Changing a minibinder against a sigma-70 region 4 protein

The target was an RNA polymerase sigma-70 region 4 domain-containing protein from an Oscillospiraceae bacterium.

Target sequence: MDFLEILTSAREAEHEVAAELEQVERLHRIMKNTGHSLAYAQALAENLAKFERELNDGVDRAVDAKREALKILSALSGDERAVLYQYFILAKEWRKIADEMFISERQIFNIRKKALARLDRHYNSAKAS

Starting minibinder: MTPKEKLRQATKDFREALQGVFDADDLDKSGDITEAEKIGVLKKFDAAMSVYIKAFRDVKESQ

A model of the two together, with the target as the first chain:
Amino acid sequence: MDFLEILTSAREAEHEVAAELEQVERLHRIMKNTGHSLAYAQALAENLAKFERELNDGVDRAVDAKREALKILSALSGDERAVLYQYFILAKEWRKIADEMFISERQIFNIRKKALARLDRHYNSAKAS
Amino acid sequence: MTPKEKLRQATKDFREALQGVFDADDLDKSGDITEAEKIGVLKKFDAAMSVYIKAFRDVKESQ
């Protein structure tokens, strides 16, 4: 699996887990807002039992994917590592990363290009034979 | 306890609370449960869910 597939897989796994956790949190808020009837709790519990199993399986995959992605990112430092870490490991959107770093989206795009080019040279150097 | 160990315990407690809700619902259909018992089951379920959500977030943030 090439380095970009590894990085993308980590981000996708994090999005999957975040979406599933959001469903559990939404069901929890519904339960708290609509009162505490046992019949209503039973209906929620059936959905939550499904999501609990999916979440626990998903978190193990996400932890493994992040570990592999962090190995890839260890070849970078400075802003290049910081930008790709926030995008691939923390699953942030590019605009949010730019906002938090107080730089433009154009500057984020340039840092991203340099970072990916550096990873390509580092992990795909064998093709230069 | 590590974040993963906390999640494992929270998962066990959440599964027990889920089963508690299913068991209490069955008793309620036959009239074999008091209001105090229902309240206790619902409190345990809410607490276990809150602890599970927090433990899950802690695992995600520990990476």
């Amino acid at each position: 699996m090439d380095f970009l597939e590894i990085l993308t897989s980590a981000r996708e796994a994090e999005h999957e887990v975040a979406a599933e956790l959001e469903q559990v949190e939404r069901l929890h808020r519904i339960m708290k807002n609509t009162g505490h009837s046992l019949a209503y709790a039973q209906a929620l519990a059936e959905n939550l039992a499904k999501f609990e199993r999916e979440l626990n399986d998903g978190v193990d995959r996400a932890v493994d994917a992040k570990r592999e992605a962090l190995k890839i990112l260890s070849a970078l430092s400075g802003d290049e590592r910081a930008v790709l870490y926030q995008y691939f490991i923390l699953a942030k959107e590019w605009r949010k990363i730019a906002d938090e770093m107080f730089i433009s989206e154009r500057q984020i795009f340039n840092i991203r290009k340099k970072a990916l080019a550096r990873l390509d040279r580092h992990y795909n150097s064998a093709k230069a034979s | 306890m590590t974040p993963k160990e906390k999640l494992r315990q929270a998962t066990k407690d959440f599964r027990e609370a889920l089963q508690g809700v299913f068991d209490a619902d069955d008793l309620d259909k036959s009239g074999d449960i008091t209001e105090a018992e229902k309240i206790g089951v619902l409190k345990k379920f809410d607490a276990a869910m809150s602890v599970y959500i927090k433990a899950f977030r802690d695992v995600k943030e520990s990476q």

All structures and binding effects here came from computation, not from experiments.

The first mutant, Arg57Lys in the binder's second helix, left predicted affinity about the same. Lysine kept the positive charge and the salt bridge to the target's Glu25. The starting design remained the baseline.

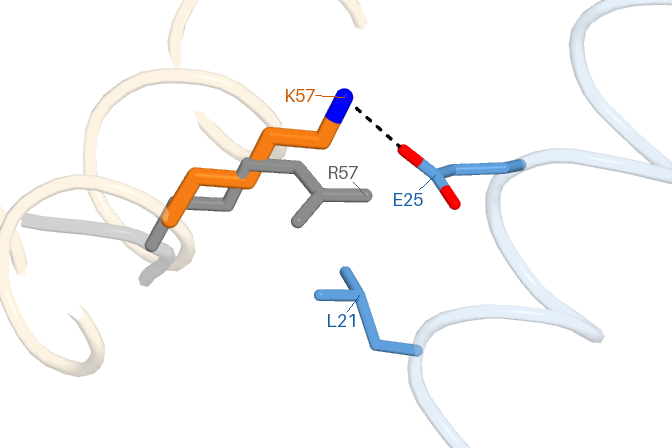
Arg57Lys near target Leu21 and Glu25, with the old side chain gray, the new one orange and the target's residues blue. In every panel, a dashed line is a polar contact in that particular model; the text counts only contacts that most of the models share.

Leu18Met with Asp25Tyr, both in the first helix, increased predicted affinity. The flexible methionine kept leucine's contacts with target Ala45 and Ala49 and also reached Leu48. Tyrosine lay against target Gln42, as aspartate had, and added Ala39. Either could have helped by covering more nonpolar surface, and both entered the baseline.

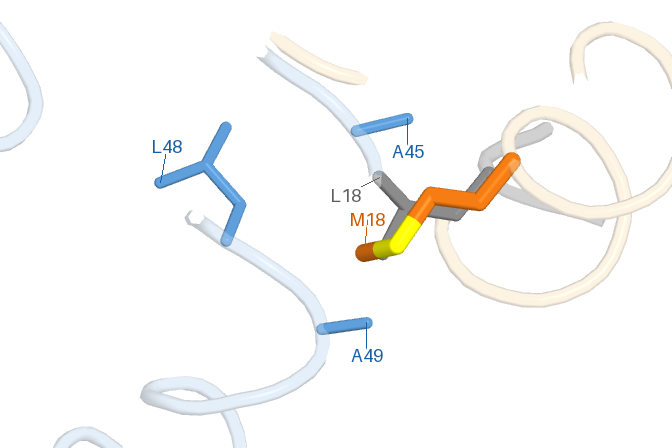
Leu18Met beside target Ala45, Leu48 and Ala49.

Asp46Trp, in the second helix, ranked far lower. Tryptophan still touched target Met31 but lost aspartate's hydrogen bond to His28, suggesting that this spot favored a polar partner over a bulky ring.

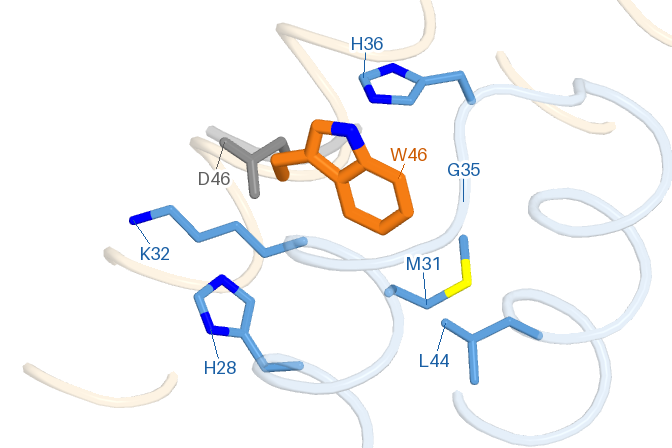
Asp46Trp among target His28, Met31, Lys32, Gly35, His36 and Leu44.

A mutant combining Phe14Tyr, Phe22Leu and Phe45Tyr was predicted to bind much worse. Tyr14 only grazed target Leu48, Leu22 largely withdrew from target Gln42, Ala45 and Glu46, and Tyr45 lost target Leu44. Packing thinned at all three sites, so no single change could be blamed from this mutant alone.

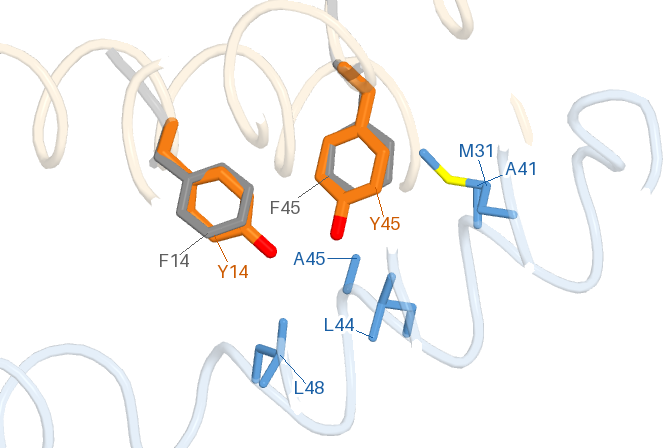
Phe45Tyr and Phe14Tyr with target Met31, Ala41, Leu44, Ala45 and Leu48.

Ala24Phe plus Tyr52His was expected to reduce affinity sharply. In the baseline, Ala24 sat against target Leu38, while Tyr52 touched target Leu55 and hydrogen-bonded to Asn56. The mutant could not be placed reliably, so crowding by phenylalanine and the shorter reach of histidine were only possible explanations.

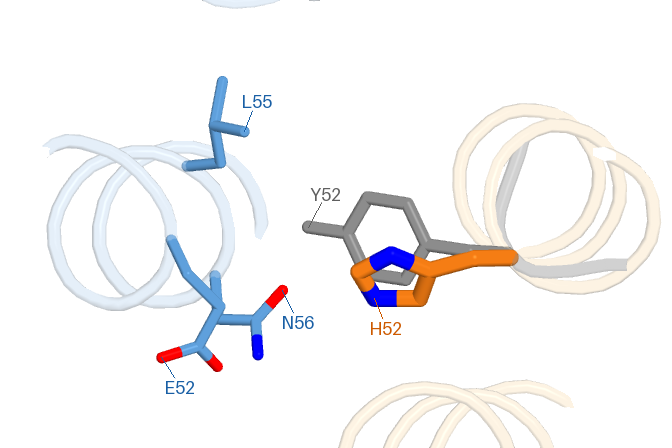
Tyr52His, overlaid on the earlier design's pose, near target Glu52, Leu55 and Asn56.

Met49Arg with Tyr52Phe also ranked far lower, again without a dependable model of the complex. Binder Met49 had rested against target His28, Met31, Leu44 and Leu48, a mostly nonpolar patch that might resist a charge. Phenylalanine lacked the hydroxyl needed for Tyr52's bond to target Asn56.

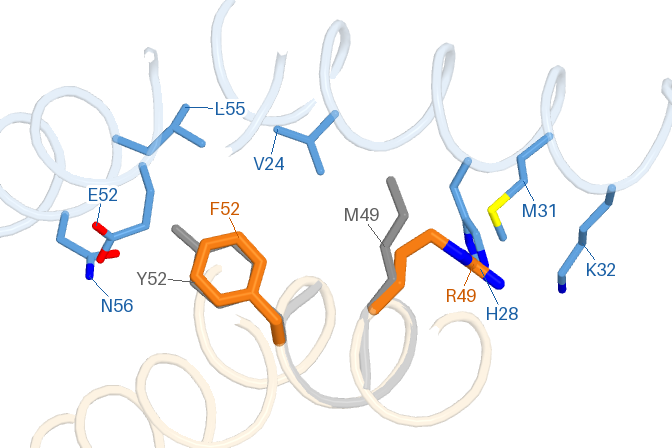
Met49Arg and Tyr52Phe, overlaid on the earlier design's pose, near target His28, Met31, Leu55 and Asn56.

Phe45Tyr on its own caused a large decrease in predicted affinity. The ring still met target Met31, Ala41 and Ala45 and gained a hydrogen bond to Ala45's backbone, but lost Leu44. The new bond probably did not repay the cost of putting a hydroxyl into this greasy site.

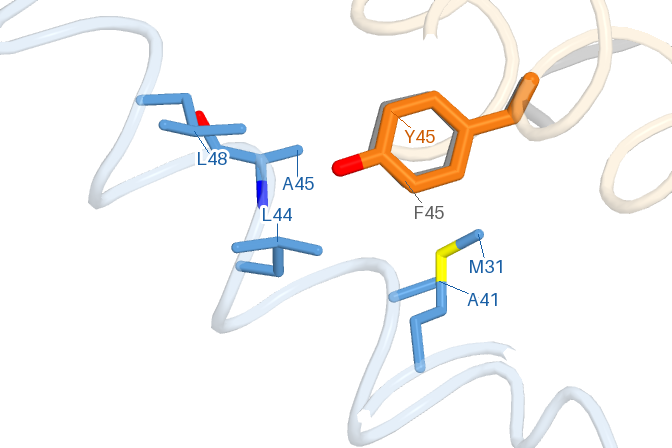
Phe45Tyr among target Met31, Ala41, Leu44, Ala45 and Leu48.

With Phe14Tyr and Val59Ala, the design was predicted to bind far worse. Residue 14 traded target Leu48 for Glu52, and alanine gave up the contact with the target's own Val59. Binder Lys4 also lost its salt bridge to target Asp60, and binder Thr11 its hydrogen bond to target Asn56, hinting that this end of the interface had loosened.

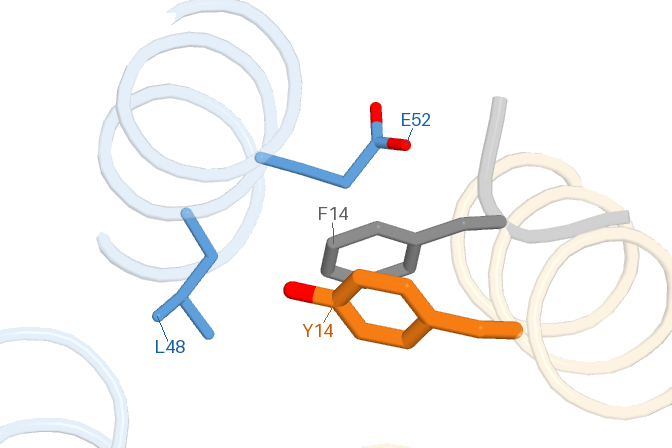
Phe14Tyr beside target Leu48 and Glu52.

Arg15Ile together with Met49Gln ranked much lower. Isoleucine could not supply arginine's salt bridge to target Glu52, and glutamine brought a polar amide to methionine's mostly nonpolar site. The predicted arrangement was too uncertain to show which mattered.

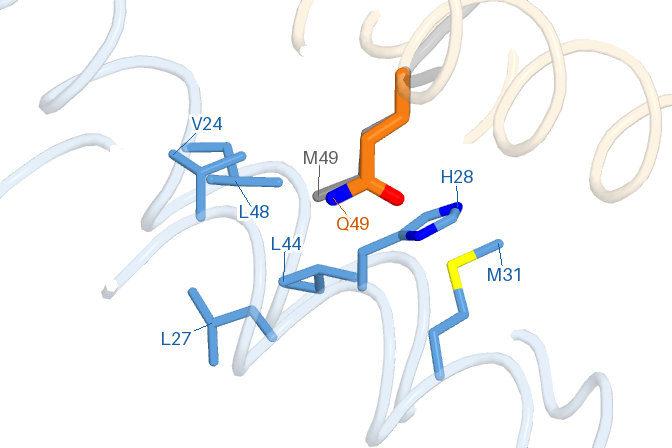
Met49Gln with target Val24, Leu27, His28, Met31, Leu44 and Leu48.

Pairing Lys4Ser with Met49Gln decreased predicted affinity, though less severely. Serine had no lasting contact to replace the salt bridge with target Asp60. Glutamine kept target His28 and Leu48 but lost Met31 and Leu44. Either loss could have contributed, and the baseline still carried only Leu18Met and Asp25Tyr.

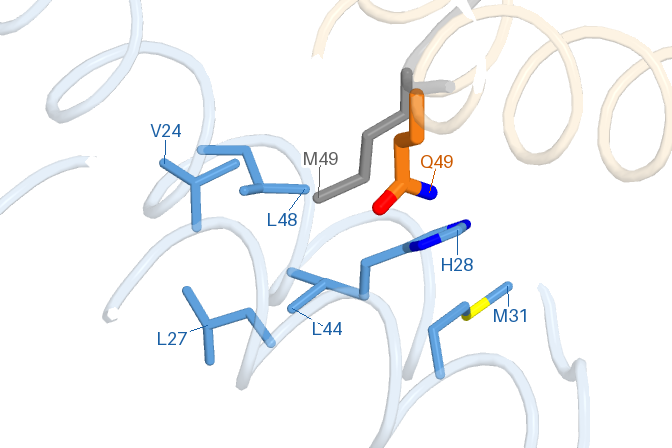
Met49Gln among target residues including His28, Met31, Leu44 and Leu48.

Phe56Val, in the second helix, was expected to enhance affinity. Valine kept target Leu21 and Leu55 but no longer reached Val17 or Val59. Meanwhile, binder Phe14 and Arg15 regained packing against target Glu52, and binder Phe45 against target Leu48. The smaller side chain may have let the helices settle differently, although the contacts did not fully explain the gain. Val56 joined the baseline.

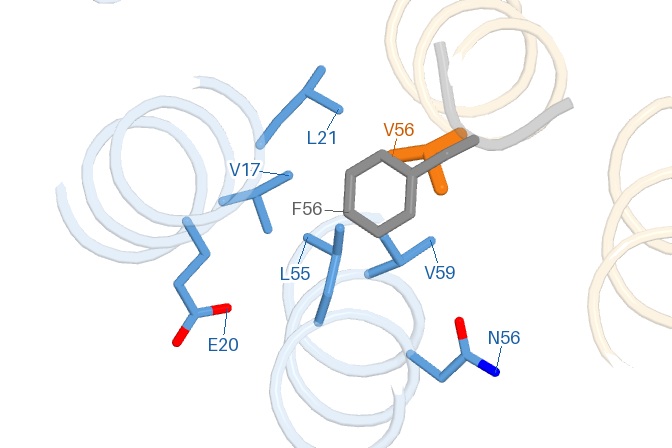
Phe56Val with target Val17, Glu20, Leu21, Leu55, Asn56 and Val59.

Predicted affinity decreased steeply with Ala24Asp and Leu42Ile. Both original residues had touched target Leu38, and Leu42 also met His36. A charge beside that leucine, or isoleucine's branching near the backbone, might have fitted poorly, but no trustworthy structure emerged to check.

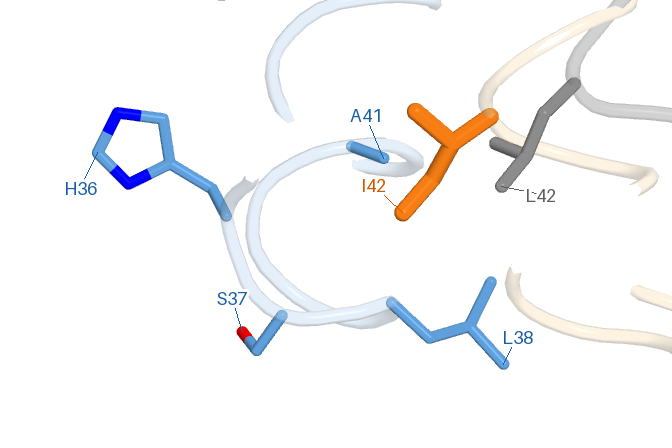
Leu42Ile near target His36, Ser37, Leu38 and Ala41.

Asp46Glu with Lys60Met ranked higher. Glutamate preserved the hydrogen bond to target His28 and packed against Lys32, though aspartate's salt bridge to Lys32 and contact with Met31 disappeared. Methionine gave up lysine's salt bridge to target Glu14 and its contact with Leu21, but lay against Glu14, Val17, Val59 and Ala62. That nonpolar packing plausibly outweighed the lost charge pairing. The changes were not tested separately, and both were carried forward.

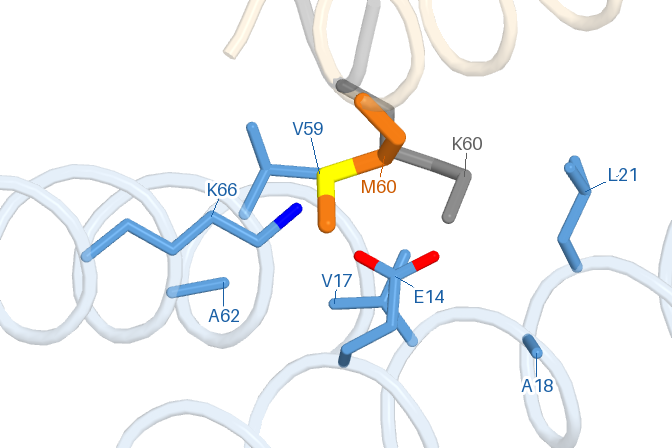
Lys60Met among target residues including Glu14, Val17, Val59 and Ala62.

Leu7Phe plus Tyr25Met made essentially no difference to predicted affinity. Phenylalanine pressed against target Asn56 and Val59, which leucine had only brushed, and methionine covered target Leu38, Ala39 and Gln42 as tyrosine had. Loss of the salt bridge between binder Lys4 and target Asp60 may have offset the added packing. Neither change was kept.

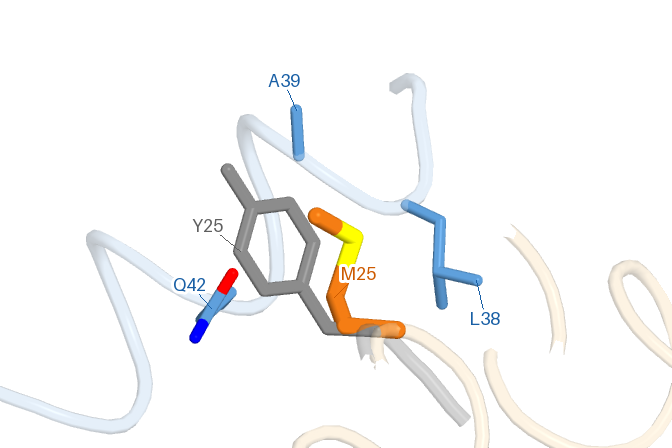
Tyr25Met beside target Leu38, Ala39 and Gln42.

The mutant carrying Met49His and Ile53Met was predicted to bind worse. Histidine gained packing and a backbone hydrogen bond with target Val24 but lost Met31. Met53 touched the same target residues as isoleucine: Leu21, Val24, Glu25 and His28. A polar group at 49 was again a suspect, though not isolated.

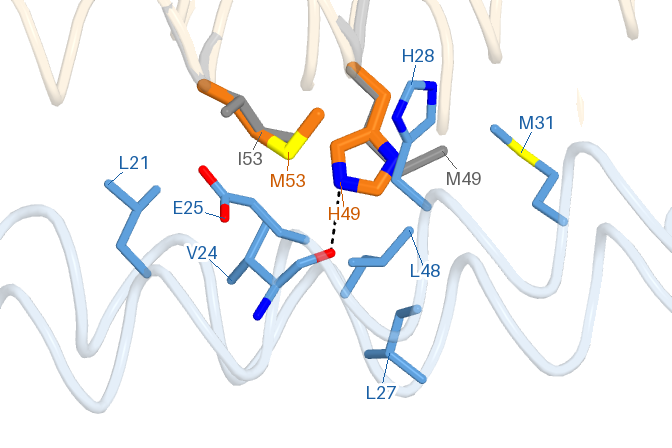
Met49His and Ile53Met with target residues including Leu21, Val24, His28 and Met31.

Asp28Glu, Phe45Leu and Met49Ala together increased predicted affinity. Glu28 kept aspartate's contact with target Leu38. Leu45 held target Met31 and Leu48 while releasing Ala41 and Ala45, and Ala49 touched only target His28. Binder Glu46 gained packing and a backbone hydrogen bond with that histidine, so smaller nonpolar neighbors may have let it approach more closely. No change could take sole credit, and all three were kept.

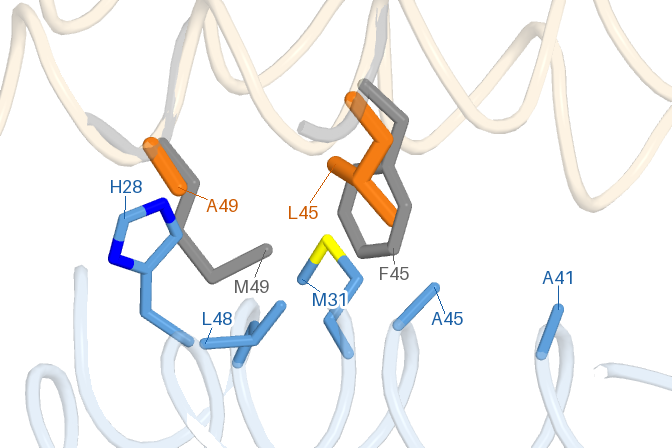
Phe45Leu and Met49Ala with target His28, Met31, Ala41, Ala45 and Leu48.

This was the best design overall, ranking far higher than the start with a confidently modelled interface. It carried Leu18Met, Asp25Tyr, Asp28Glu, Phe45Leu, Asp46Glu, Met49Ala, Phe56Val and Lys60Met.

Final minibinder: MTPKEKLRQATKDFREAMQGVFDAYDLEKSGDITEAEKIGVLKKLEAAASVYIKAVRDVMESQ

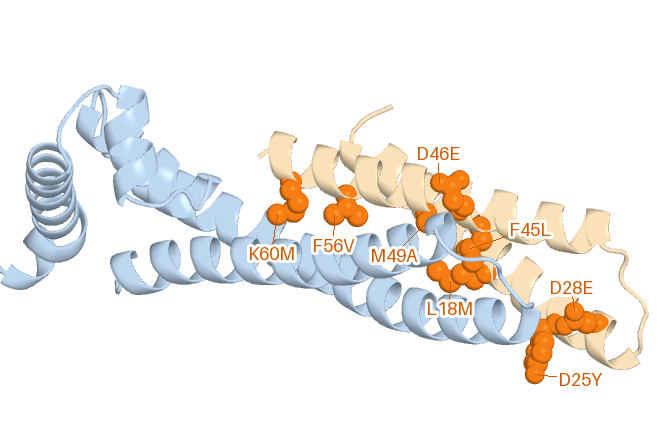
The whole final complex, with the target pale blue, the binder pale orange and side chains that differ from the start as orange spheres.

For this target, the predictions favored a nonpolar contact surface of modest bulk. Binder Phe14, Met18 and Leu45 gathered around target Leu48, and Ala49 sat against target His28. Binder Ile53, Val56 and Met60 covered the strip formed by target Val17, Leu21, Val24, Leu55 and Val59. Near target Leu38 and Gln42, the favored designs had alanine at binder position 24, phenylalanine at 22, and tyrosine or methionine at 25.

They also favored specific polar partners: an acidic residue at binder position 46 for target His28, tyrosine at 52 for target Asn56, and arginine or lysine at 57 for target Glu25. Binder Lys4 and Arg15 paired with target Asp60 and Glu52, though their value was never tested alone.

The clearest changes to avoid were tyrosine at binder position 45 and tryptophan at 46. Tyrosine at 14, polar or charged residues at 49, and replacements of Ala24 or Tyr52 also ranked lower, but only in combinations. Extra contacts were no guarantee, since the predictions repeatedly favored designs with smaller side chains over the fuller packing they replaced.